# Mutating a nanobody against a Cellulomonas STAS domain-containing protein

The target is a STAS domain-containing protein from Cellulomonas, possibly one domain of it: MTSLSAGDGAGLIRADHAAPHRLVMSGEVDLAVVSTLRRELGVDDDPVRLAQALDGVDEVDMTEVTFADSSALGVIGALVLARQRAGVAPLRVVGAGMPVRSVLEISGMAAFLDLR

The starting binder is a nanobody (VHH) of 122 residues: QVQLQESGGGSVQPGGSLTLSCAASGYTNGILVMGWFRQAPGKENEGVAAILVDFGATTYADSVKGRFTISRDNAKDTVYLRMNSLKPEDTAIYYCASSFVNTVTGEYSKYWGQGTQVTVSS

Predicted complex (target, then binder):
């Protein structure tokens, strides 16, 4: 049985050291992955504090994402807020494939994004 | 069952104002996005404005920026669309839409109101 979690399903959110304005998500991005991110940023569940901690990010690469739940969308929402507070162009989301793109459309999040 | 109740539609002269409201009820999960779409005669449905509920971020169609304002009453799960400087081109049926997430299953659902007519004519 091949599952989406086996070998390439481990979730991750990371900053690219060469391009710190860019976040890369991969695998199954769920509550555990997002909780790790919040812990690394030193923030609690407050959406405003998460938005402040992610200020400066202008792109999320979701090319390798196989699953994204409401926790993952919460990170995207924080980035949207951060960019609106800064008065800059909408967040770019690149590489979202069919399952993830469908989630962004159905959730309504796509209306706040520059989807590529 | 989730229900969206729209109100505030009607007829107004060009340059006039209207405020639409949309109240959400019957949900068991949080609201993620609420917004407004419209469909004019002979045209496809277009997004007008939306608010990202937990974060307060808003977005607008270019055709309404500066004239329309979306806002939310957090205590009542009600979203408003204040429409100023109305033009004949704004004539349409306006639909409230809301998305919900089931926090146990992670499943998303989108719900629509029945629509309210806005008519802008002399």
């Amino acid at each position: 049985m091949t599952s989406l979690s086996a070998g390439d399903g481990a979730g991750l959110i990371r900053a690219d050291h060469a391009a710190p304005h860019r976040l890369v998500m991969s695998g199954e991005v769920d509550l555990a992955v997002v909780s790790t991110l919040r812990r690394e940023l030193g923030v609690d569940d407050d959406p405003v504090r998460l938005a402040q901690a992610l200020d400066g990010v202008d792109e999320v690469d979701m090319t390798e994402v196989t699953f994204a739940d409401s926790s993952a969308l919460g990170v995207i929402g924080a980035l949207v807020l951060a960019r609106q507070r800064a008065g800059v162009a909408p967040l770019r989301v690149v590489g979202a494939g069919m399952p993830v793109r469908s989630v962004l459309e159905i959730s309504g999040m796509a209306a706040f994004l520059d989807l590529r | 069952q989730v229900q969206l109740q729209e109100s505030g539609g009607g007829s107004v002269q060009p340059g006039g104002s209207l405020t639409l409201s949309c109240a959400a009820s019957g949900y068991t999960n949080g609201i993620l996005v609420m917004g407004w779409f419209r469909q004019a005669p002979g045209k496809e449905n277009e997004g007008v404005a939306a608010i990202l509920v937990d974060f307060g971020a808003t977005t607008y169609a270019d055709s309404v920026k500066g004239r329309f304002t979306i806002s939310r009453d957090n205590a009542k799960d009600t979203v408003y669309l204040r429409m100023n400087s109305l033009k004949p081109e704004d004539t349409a049926i306006y639909y409230c839409a809301s998305s919900f997430v089931n926090t146990v299953t992670g499943e998303y659902s989108k719900y629509w109101g029945q629509g309210t007519q806005v008519t802008v004519s002399s």

Numbering runs sequentially along each chain and follows no antibody scheme. The target site is largely helical, taking in Pro47, a stretch from Asp69 to Gln84 and another from Val103 to Phe112. Initially, the binder's CDR2 lies against Pro47, Gly74 to Gln84 and Met109 to Phe112, while CDR1 and CDR3 gather around the target's Ser107.

All structures and binding effects described here are computed, and none has been measured. Each candidate is built on the running best and compared with it.

## Candidate 1: S109G

If S109G is engineered into this binder, the target is predicted to find it an essentially unchanged partner. Neither serine nor glycine at this CDR3 position holds a steady target contact, so the lost side chain probably contributes little. The starting design remains the running best.

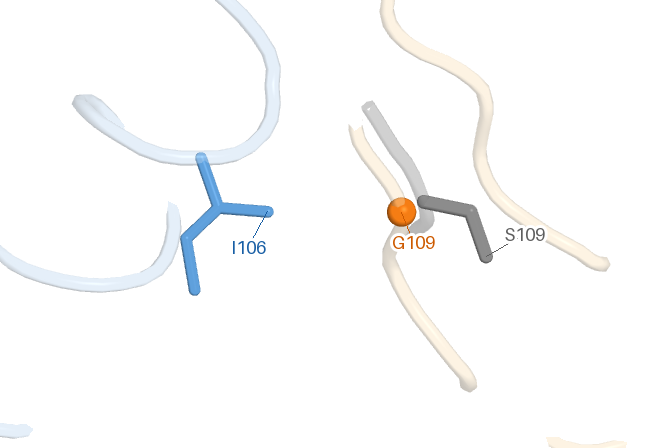
S109G near the target's Ile106, with the old side chain gray, the new one orange and target residues blue, as in all close-ups. In every panel, a dashed line is a polar contact in that particular model; the description keeps to bonds found in a majority of the models.

## Candidate 2: T59R and S99Q

T59R and S99Q together are expected to lower affinity for the target. In CDR2, the binder's Thr59 packs on the target's Ala111 and Phe112; arginine keeps Phe112 and hydrogen-bonds to the Ala111 backbone. In CDR3, glutamine at 99 still touches the target's Ser107, but its hydrogen bond moves from that residue's backbone to Gly108's. Either longer side chain may fit poorly, and both are dropped.

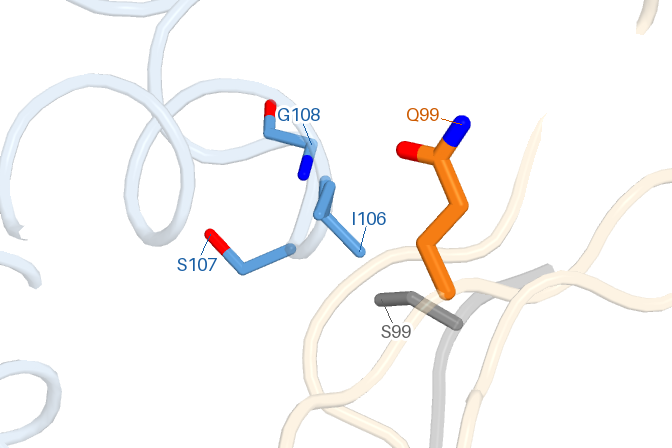
S99Q beside the target's Ile106, Ser107 and Gly108.

## Candidate 3: V33I

V33I is predicted to be strongly unfavorable for binding. The binder's Val33, in CDR1, rests on the target's Gly108 and Phe112, whereas the isoleucine variant cannot be placed confidently on the target. Packing against glycine brings a side chain close to the backbone, perhaps leaving no room for another carbon. Valine stays.

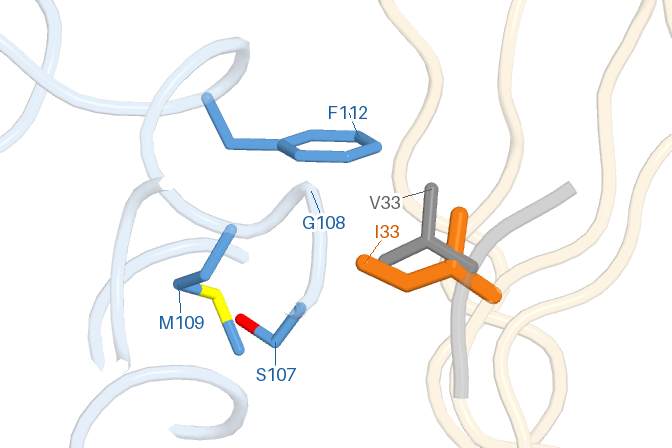
V33I beside the target's Ser107, Gly108, Met109 and Phe112.

## Candidate 4: Y108F

What Y108F produces in the model is much tighter binding. The binder's Tyr108, in CDR3, hydrogen-bonds to the backbone of the target's Ser70 and packs on Leu73, Val103 and Ser107. Phenylalanine gives up the bond, keeps the packing and extends it to Asp69, Ser70 and Ile106. The binder's Thr59 also gains a hydrogen bond to the target's Ala111 backbone.

Burying a hydroxyl costs it its water partners, and the plain ring may settle better into this partly nonpolar pocket. Y108F joins the running best.

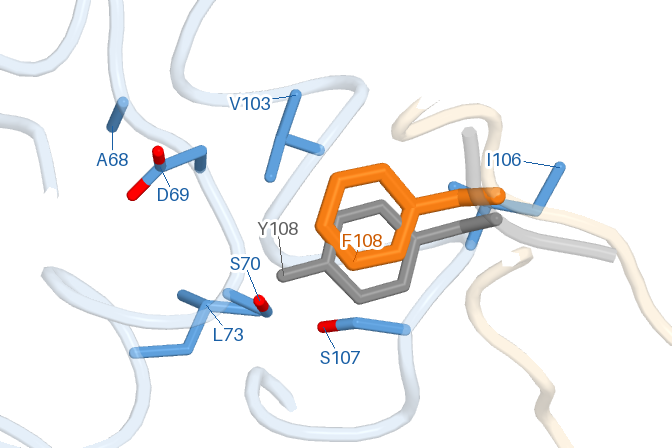
Y108F among the target's Asp69, Ser70, Leu73, Val103, Ile106 and Ser107.

## Candidate 5: F55D and T58N

In the F55D and T58N variant, the binder's predicted hold on the target is far weaker. In CDR2, the binder's Phe55 covers the target's Pro47, Gly74, Gly77, Ala78 and Leu81, and the backbone of its Thr58 hydrogen-bonds to the target's Gln84. The variant yields no reliable complex and is discarded. A carboxylate on that nonpolar patch is the likelier cause, though neither mutation is isolated.

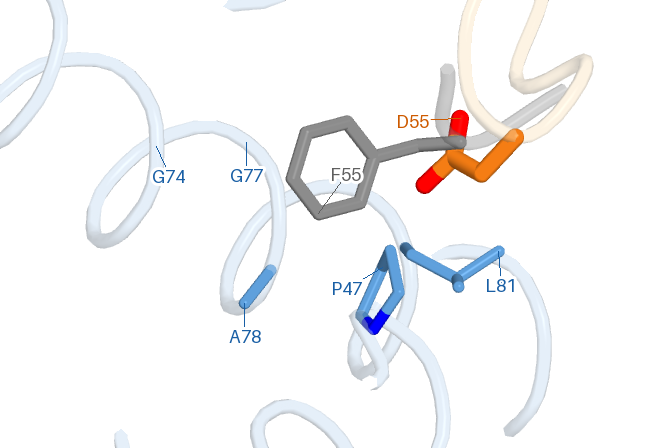
F55D, laid onto the earlier design's pose, with the target's Pro47, Gly74, Gly77, Ala78 and Leu81.

## Candidate 6: L52F and V101A

With L52F and V101A engineered in, the target is expected to find the binder a much looser partner. The binder's Leu52, in CDR2, touches the target's Gly77, Val80, Met109 and Phe112; phenylalanine retains only Gly77 and Met109. Alanine at 101, in CDR3, loses valine's contact with the target's Ser70.

The binder's Phe55 also leaves the target's Ala78 and Leu81, although its Ala57 picks up Leu81. The new ring may displace the loop, but the pair prevents firm attribution. Neither mutation is kept.

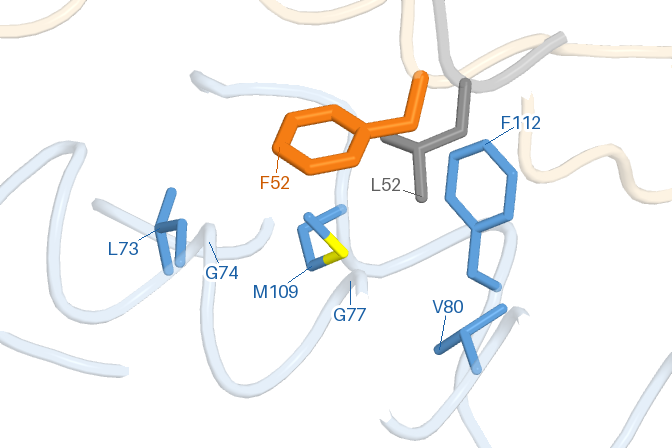
L52F among the target's Leu73, Gly74, Gly77, Val80, Met109 and Phe112.

## Candidate 7: K110I

K110I is expected to lower affinity sharply. The binder's Lys110, in CDR3, only grazes the target's Ile106, yet with isoleucine no confident binding arrangement emerges. So light a contact does not explain the loss; an effect on loop shape is possible. Lysine stays.

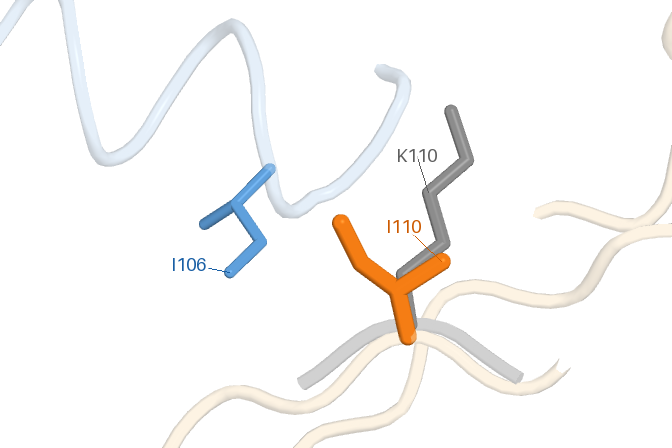
K110I, laid onto the earlier design's pose, near the target's Ile106.

## Candidate 8: F55W

F55W is computed to be unfavorable for binding. Tryptophan preserves this CDR2 position's contacts with the target's Pro47, Gly74, Gly77 and Ala78 but loses Leu81. The binder's Leu52 also parts from the target's Gly77, and its Thr59 loses both packing and hydrogen bond at the target's Ala111. The larger ring seems to unsettle the loop, and phenylalanine is retained.

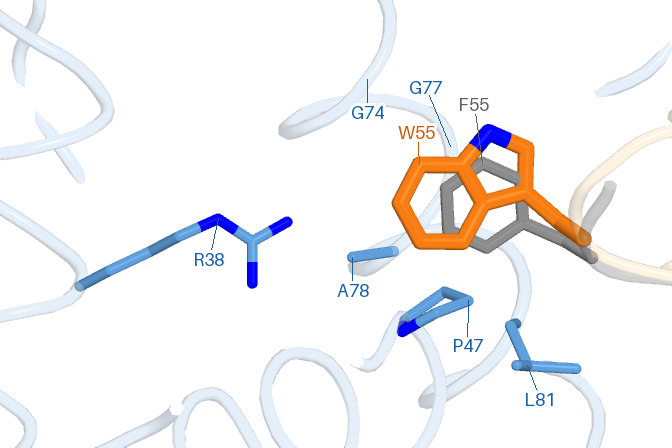
F55W with the target's Arg38, Pro47, Gly74, Gly77, Ala78 and Leu81.

## Candidate 9: L32A

What L32A is predicted to produce is weaker binding. The binder's Leu32, in CDR1, brushes the target's Leu73 and Ser107, whereas alanine makes no lasting contact. The hydrogen bond from the binder's Thr59 to the target's Ala111 disappears too. Even lightly touching bulk may help seat the binder, and leucine stays.

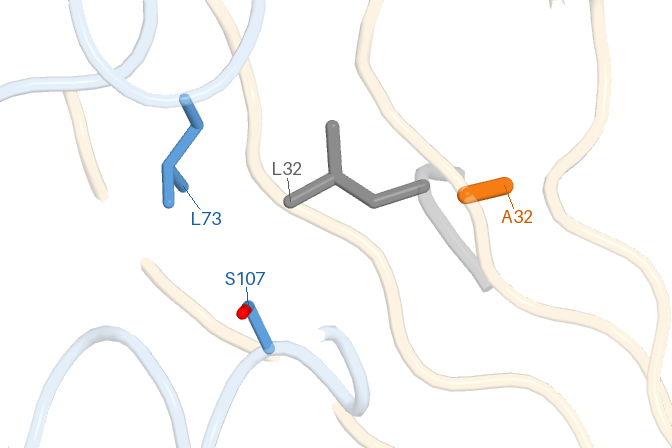
L32A near the target's Leu73 and Ser107.

## Candidate 10: V33T and V101S

In the V33T and V101S variant, the modelled hold on the target is stronger. Threonine at binder position 33 keeps valine's contact with the target's Gly108, loses Phe112 and hydrogen-bonds to the Ser107 backbone. Serine at 101 only skims the target's Ser70, where valine packs. Meanwhile the binder's Leu32 gains the target's Met109, and its Phe108 loses the target's Ile106.

Threonine offers a hydroxyl at roughly valine's size, which plausibly suits a cramped spot beside backbone, although the credit cannot be divided. Both mutations enter the running best.

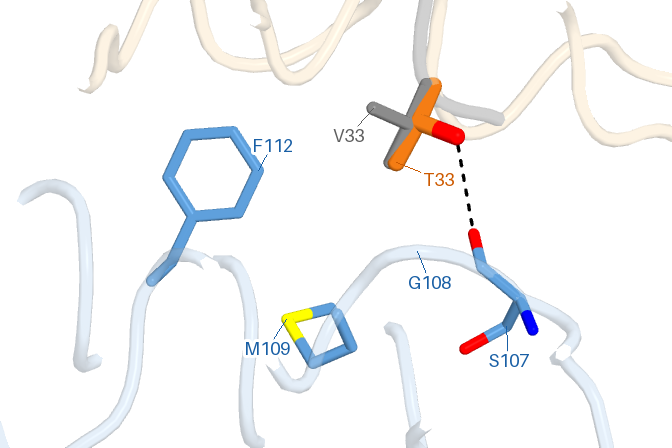
V33T beside the target's Ser107, Gly108, Met109 and Phe112.

## Candidate 11: L52N

If L52N is introduced, the target is predicted to find the binder a far looser partner. The binder's Leu52 now sits against the target's Val80, Met109 and Phe112, and the asparagine variant has no dependable pose. These nonpolar side chains offer an amide little to replace the water it would shed. Leucine is kept.

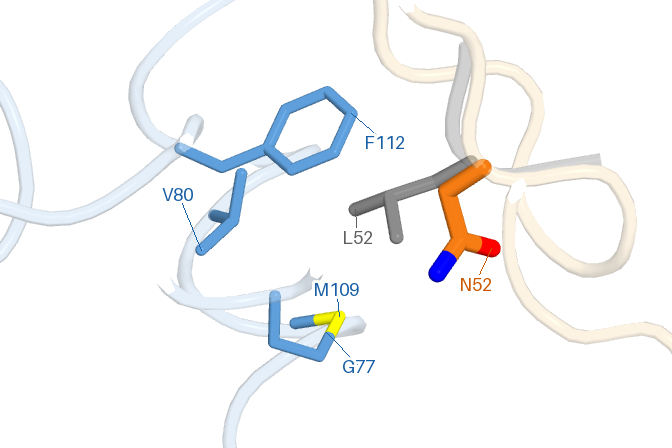
L52N among the target's Gly77, Val80, Met109 and Phe112.

## Candidate 12: A57Y and S99I

A57Y with S99I is expected to reduce affinity greatly. The binder's Ala57, in CDR2, packs on the target's Phe112, and its Ser99 hydrogen-bonds to the target's Ser107 backbone. The variant cannot be positioned with confidence. Tyrosine may crowd the interface and isoleucine cannot form serine's side-chain bond, so either could be responsible. Both are dropped.

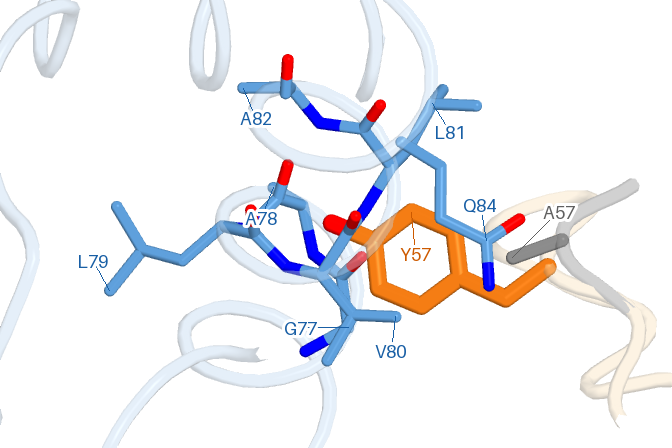
A57Y, laid onto the earlier design's pose, beside the target's residues Gly77 to Ala82 and Gln84.

## Candidate 13: L52F and F55M

The pairing of L52F and F55M is predicted to be highly unfavorable for binding. Phenylalanine at binder position 52 touches the target's Gly77 and Met109 but gives up Val80 and Phe112. Methionine at 55 keeps only the target's Pro47 and Gly74, and the binder's Leu32 loses the target's Met109. Both L52F candidates lose the same packing at 52, suggesting a poor fit, though that mutation is never tried alone. The running best stands.

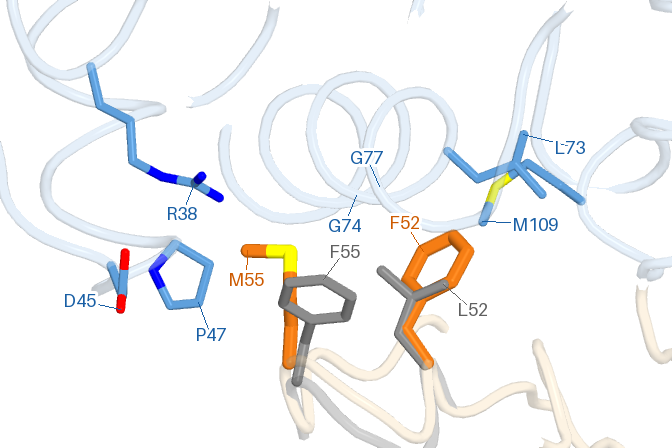
F55M and L52F, with the old binder laid onto the new pose, near the target's Pro47, Leu73, Gly74, Gly77 and Met109.

## Candidate 14: S99D

What S99D yields, by computation, is much weaker binding. Aspartate at binder position 99 packs on the target's Ser107 and Gly108 but lacks serine's hydrogen bond to the backbone. The binder's Leu32 loses the target's Met109, and its Phe108 trades the target's Ser70 for Ile106. Serine can donate to a backbone carbonyl, whereas a carboxylate cannot and is costly to bury, which may explain the result. Serine stays.

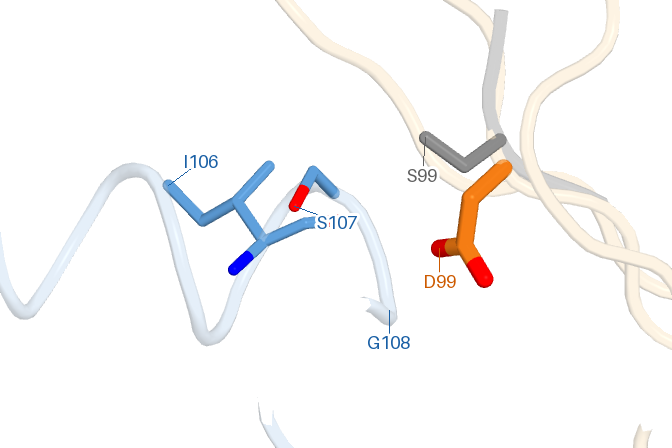
S99D beside the target's Ile106, Ser107 and Gly108.

## Candidate 15: L32F

In the L32F variant, the binder's hold is predicted to be stronger. Phenylalanine meets the same target residues as leucine: Leu73, Ser107 and Met109. The hydrogen bond from the binder's Ser99 moves from the backbone of the target's Ser107 to that of Ile106, and the binder's Gly106 forms a backbone-to-backbone bond with the target's Ser70. Given the decline with alanine, the position appears to reward nonpolar bulk. L32F is carried into the running best.

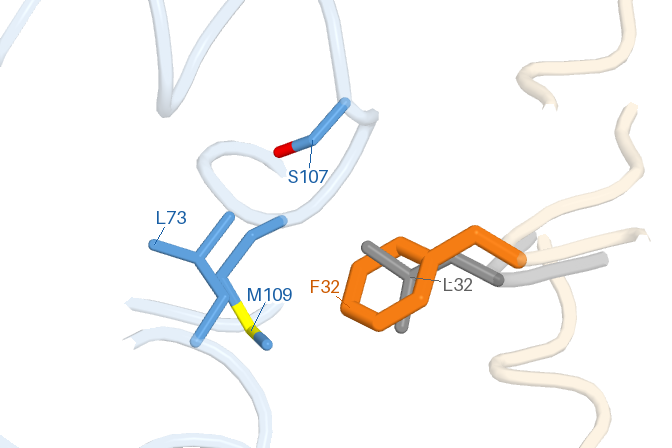
L32F against the target's Leu73, Ser107 and Met109.

## Candidate 16: S101Y and K110I

With S101Y and K110I engineered in, the target is expected to find the binder a much looser partner. The binder's Ser101 skims the target's Ser70, and its Lys110 the target's Glu105 and Ile106. The variant gives no trustworthy complex and is set aside. K110I behaves this way alone, making it the likelier cause.

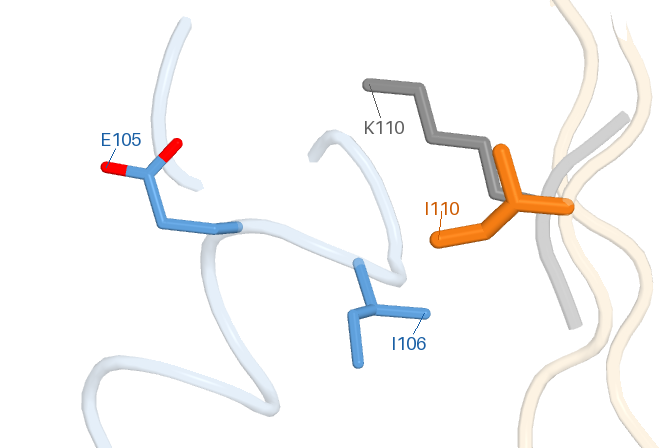
K110I, laid onto the earlier design's pose, near the target's Glu105 and Ile106.

## Candidate 17: S101Y and S109Y

S101Y with S109Y is expected to leave affinity about intact. Tyrosine at binder position 101 packs on the target's Ser70, while tyrosine at 109, like serine, only brushes the target's Ile106. The binder's Ala57 gains the target's Leu81. The added contacts bring no evident benefit, so neither mutation is adopted, but the tolerance of tyrosine here further implicates K110I in the preceding candidate.

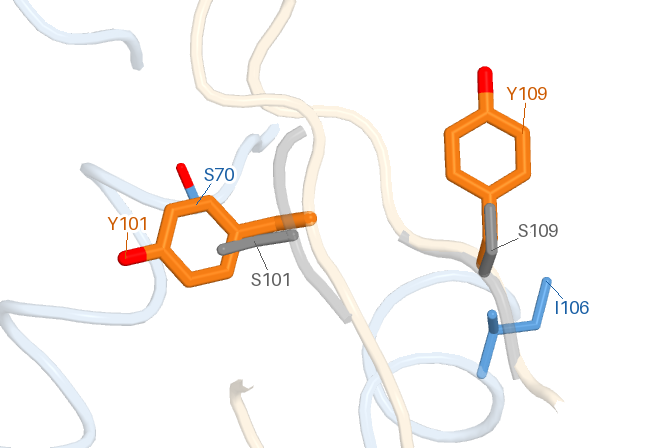
S101Y and S109Y with the target's Ser70 and Ile106.

## Candidate 18: S101R

S101R is predicted to be very unfavorable for binding. Arginine at binder position 101 packs on the target's Ser70, which serine only grazes, and the whole binder shifts on the target. Since tyrosine can be accommodated, charge or reach seems a likelier cause than bulk, though the contacts do not settle this. Serine is retained.

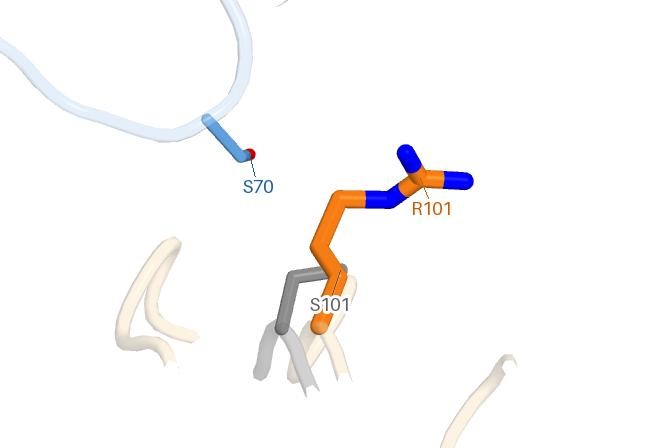
S101R beside the target's Ser70.

## The final design

The best design overall is candidate 15, carrying L32F, V33T, V101S and Y108F: QVQLQESGGGSVQPGGSLTLSCAASGYTNGIFTMGWFRQAPGKENEGVAAILVDFGATTYADSVKGRFTISRDNAKDTVYLRMNSLKPEDTAIYYCASSFSNTVTGEFSKYWGQGTQVTVSS

It is predicted to bind far better than the starting design, and its interface is modelled with confidence.

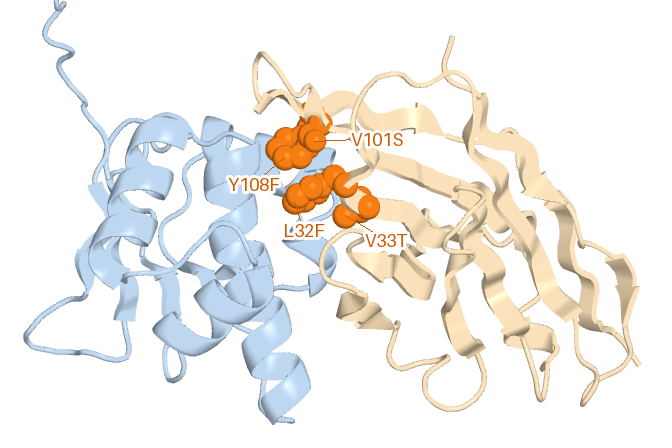
The final complex, with the target pale blue, the binder pale orange and side chains that differ from the start as orange spheres.

## What the target wants from a binder

The predictions favor well-fitted nonpolar side chains at four binder positions. Phe108 lies among the target's Asp69, Ser70, Leu73, Val103 and Ser107, and Phe32 meets Leu73, Ser107 and Met109. Leu52 packs on the target's Gly77, Met109 and Phe112, while Phe55 covers the patch formed by Pro47, Gly74, Gly77, Ala78 and Leu81.

Beside these, the models favor small hydroxyl-bearing residues that bond to the target's backbone: the binder's Thr33 to Ser107, Ser99 to Ile106 and Thr59 to Ala111. The binder's Ala50 and Ala57 rest on the target's Phe112, and the backbones of its Thr58 and Gly106 bond to the target's Gln84 and Ser70. Binder position 109 appears permissive.

On single-mutation evidence, the predictions argue against alanine at binder position 32, isoleucine at 33 or 110, asparagine at 52, tryptophan at 55, aspartate at 99, arginine at 101 and the tyrosine hydroxyl at 108. Phenylalanine at 52, aspartate or methionine at 55 and larger residues at 57, 59 or 99 are also suspect, though seen only in pairs.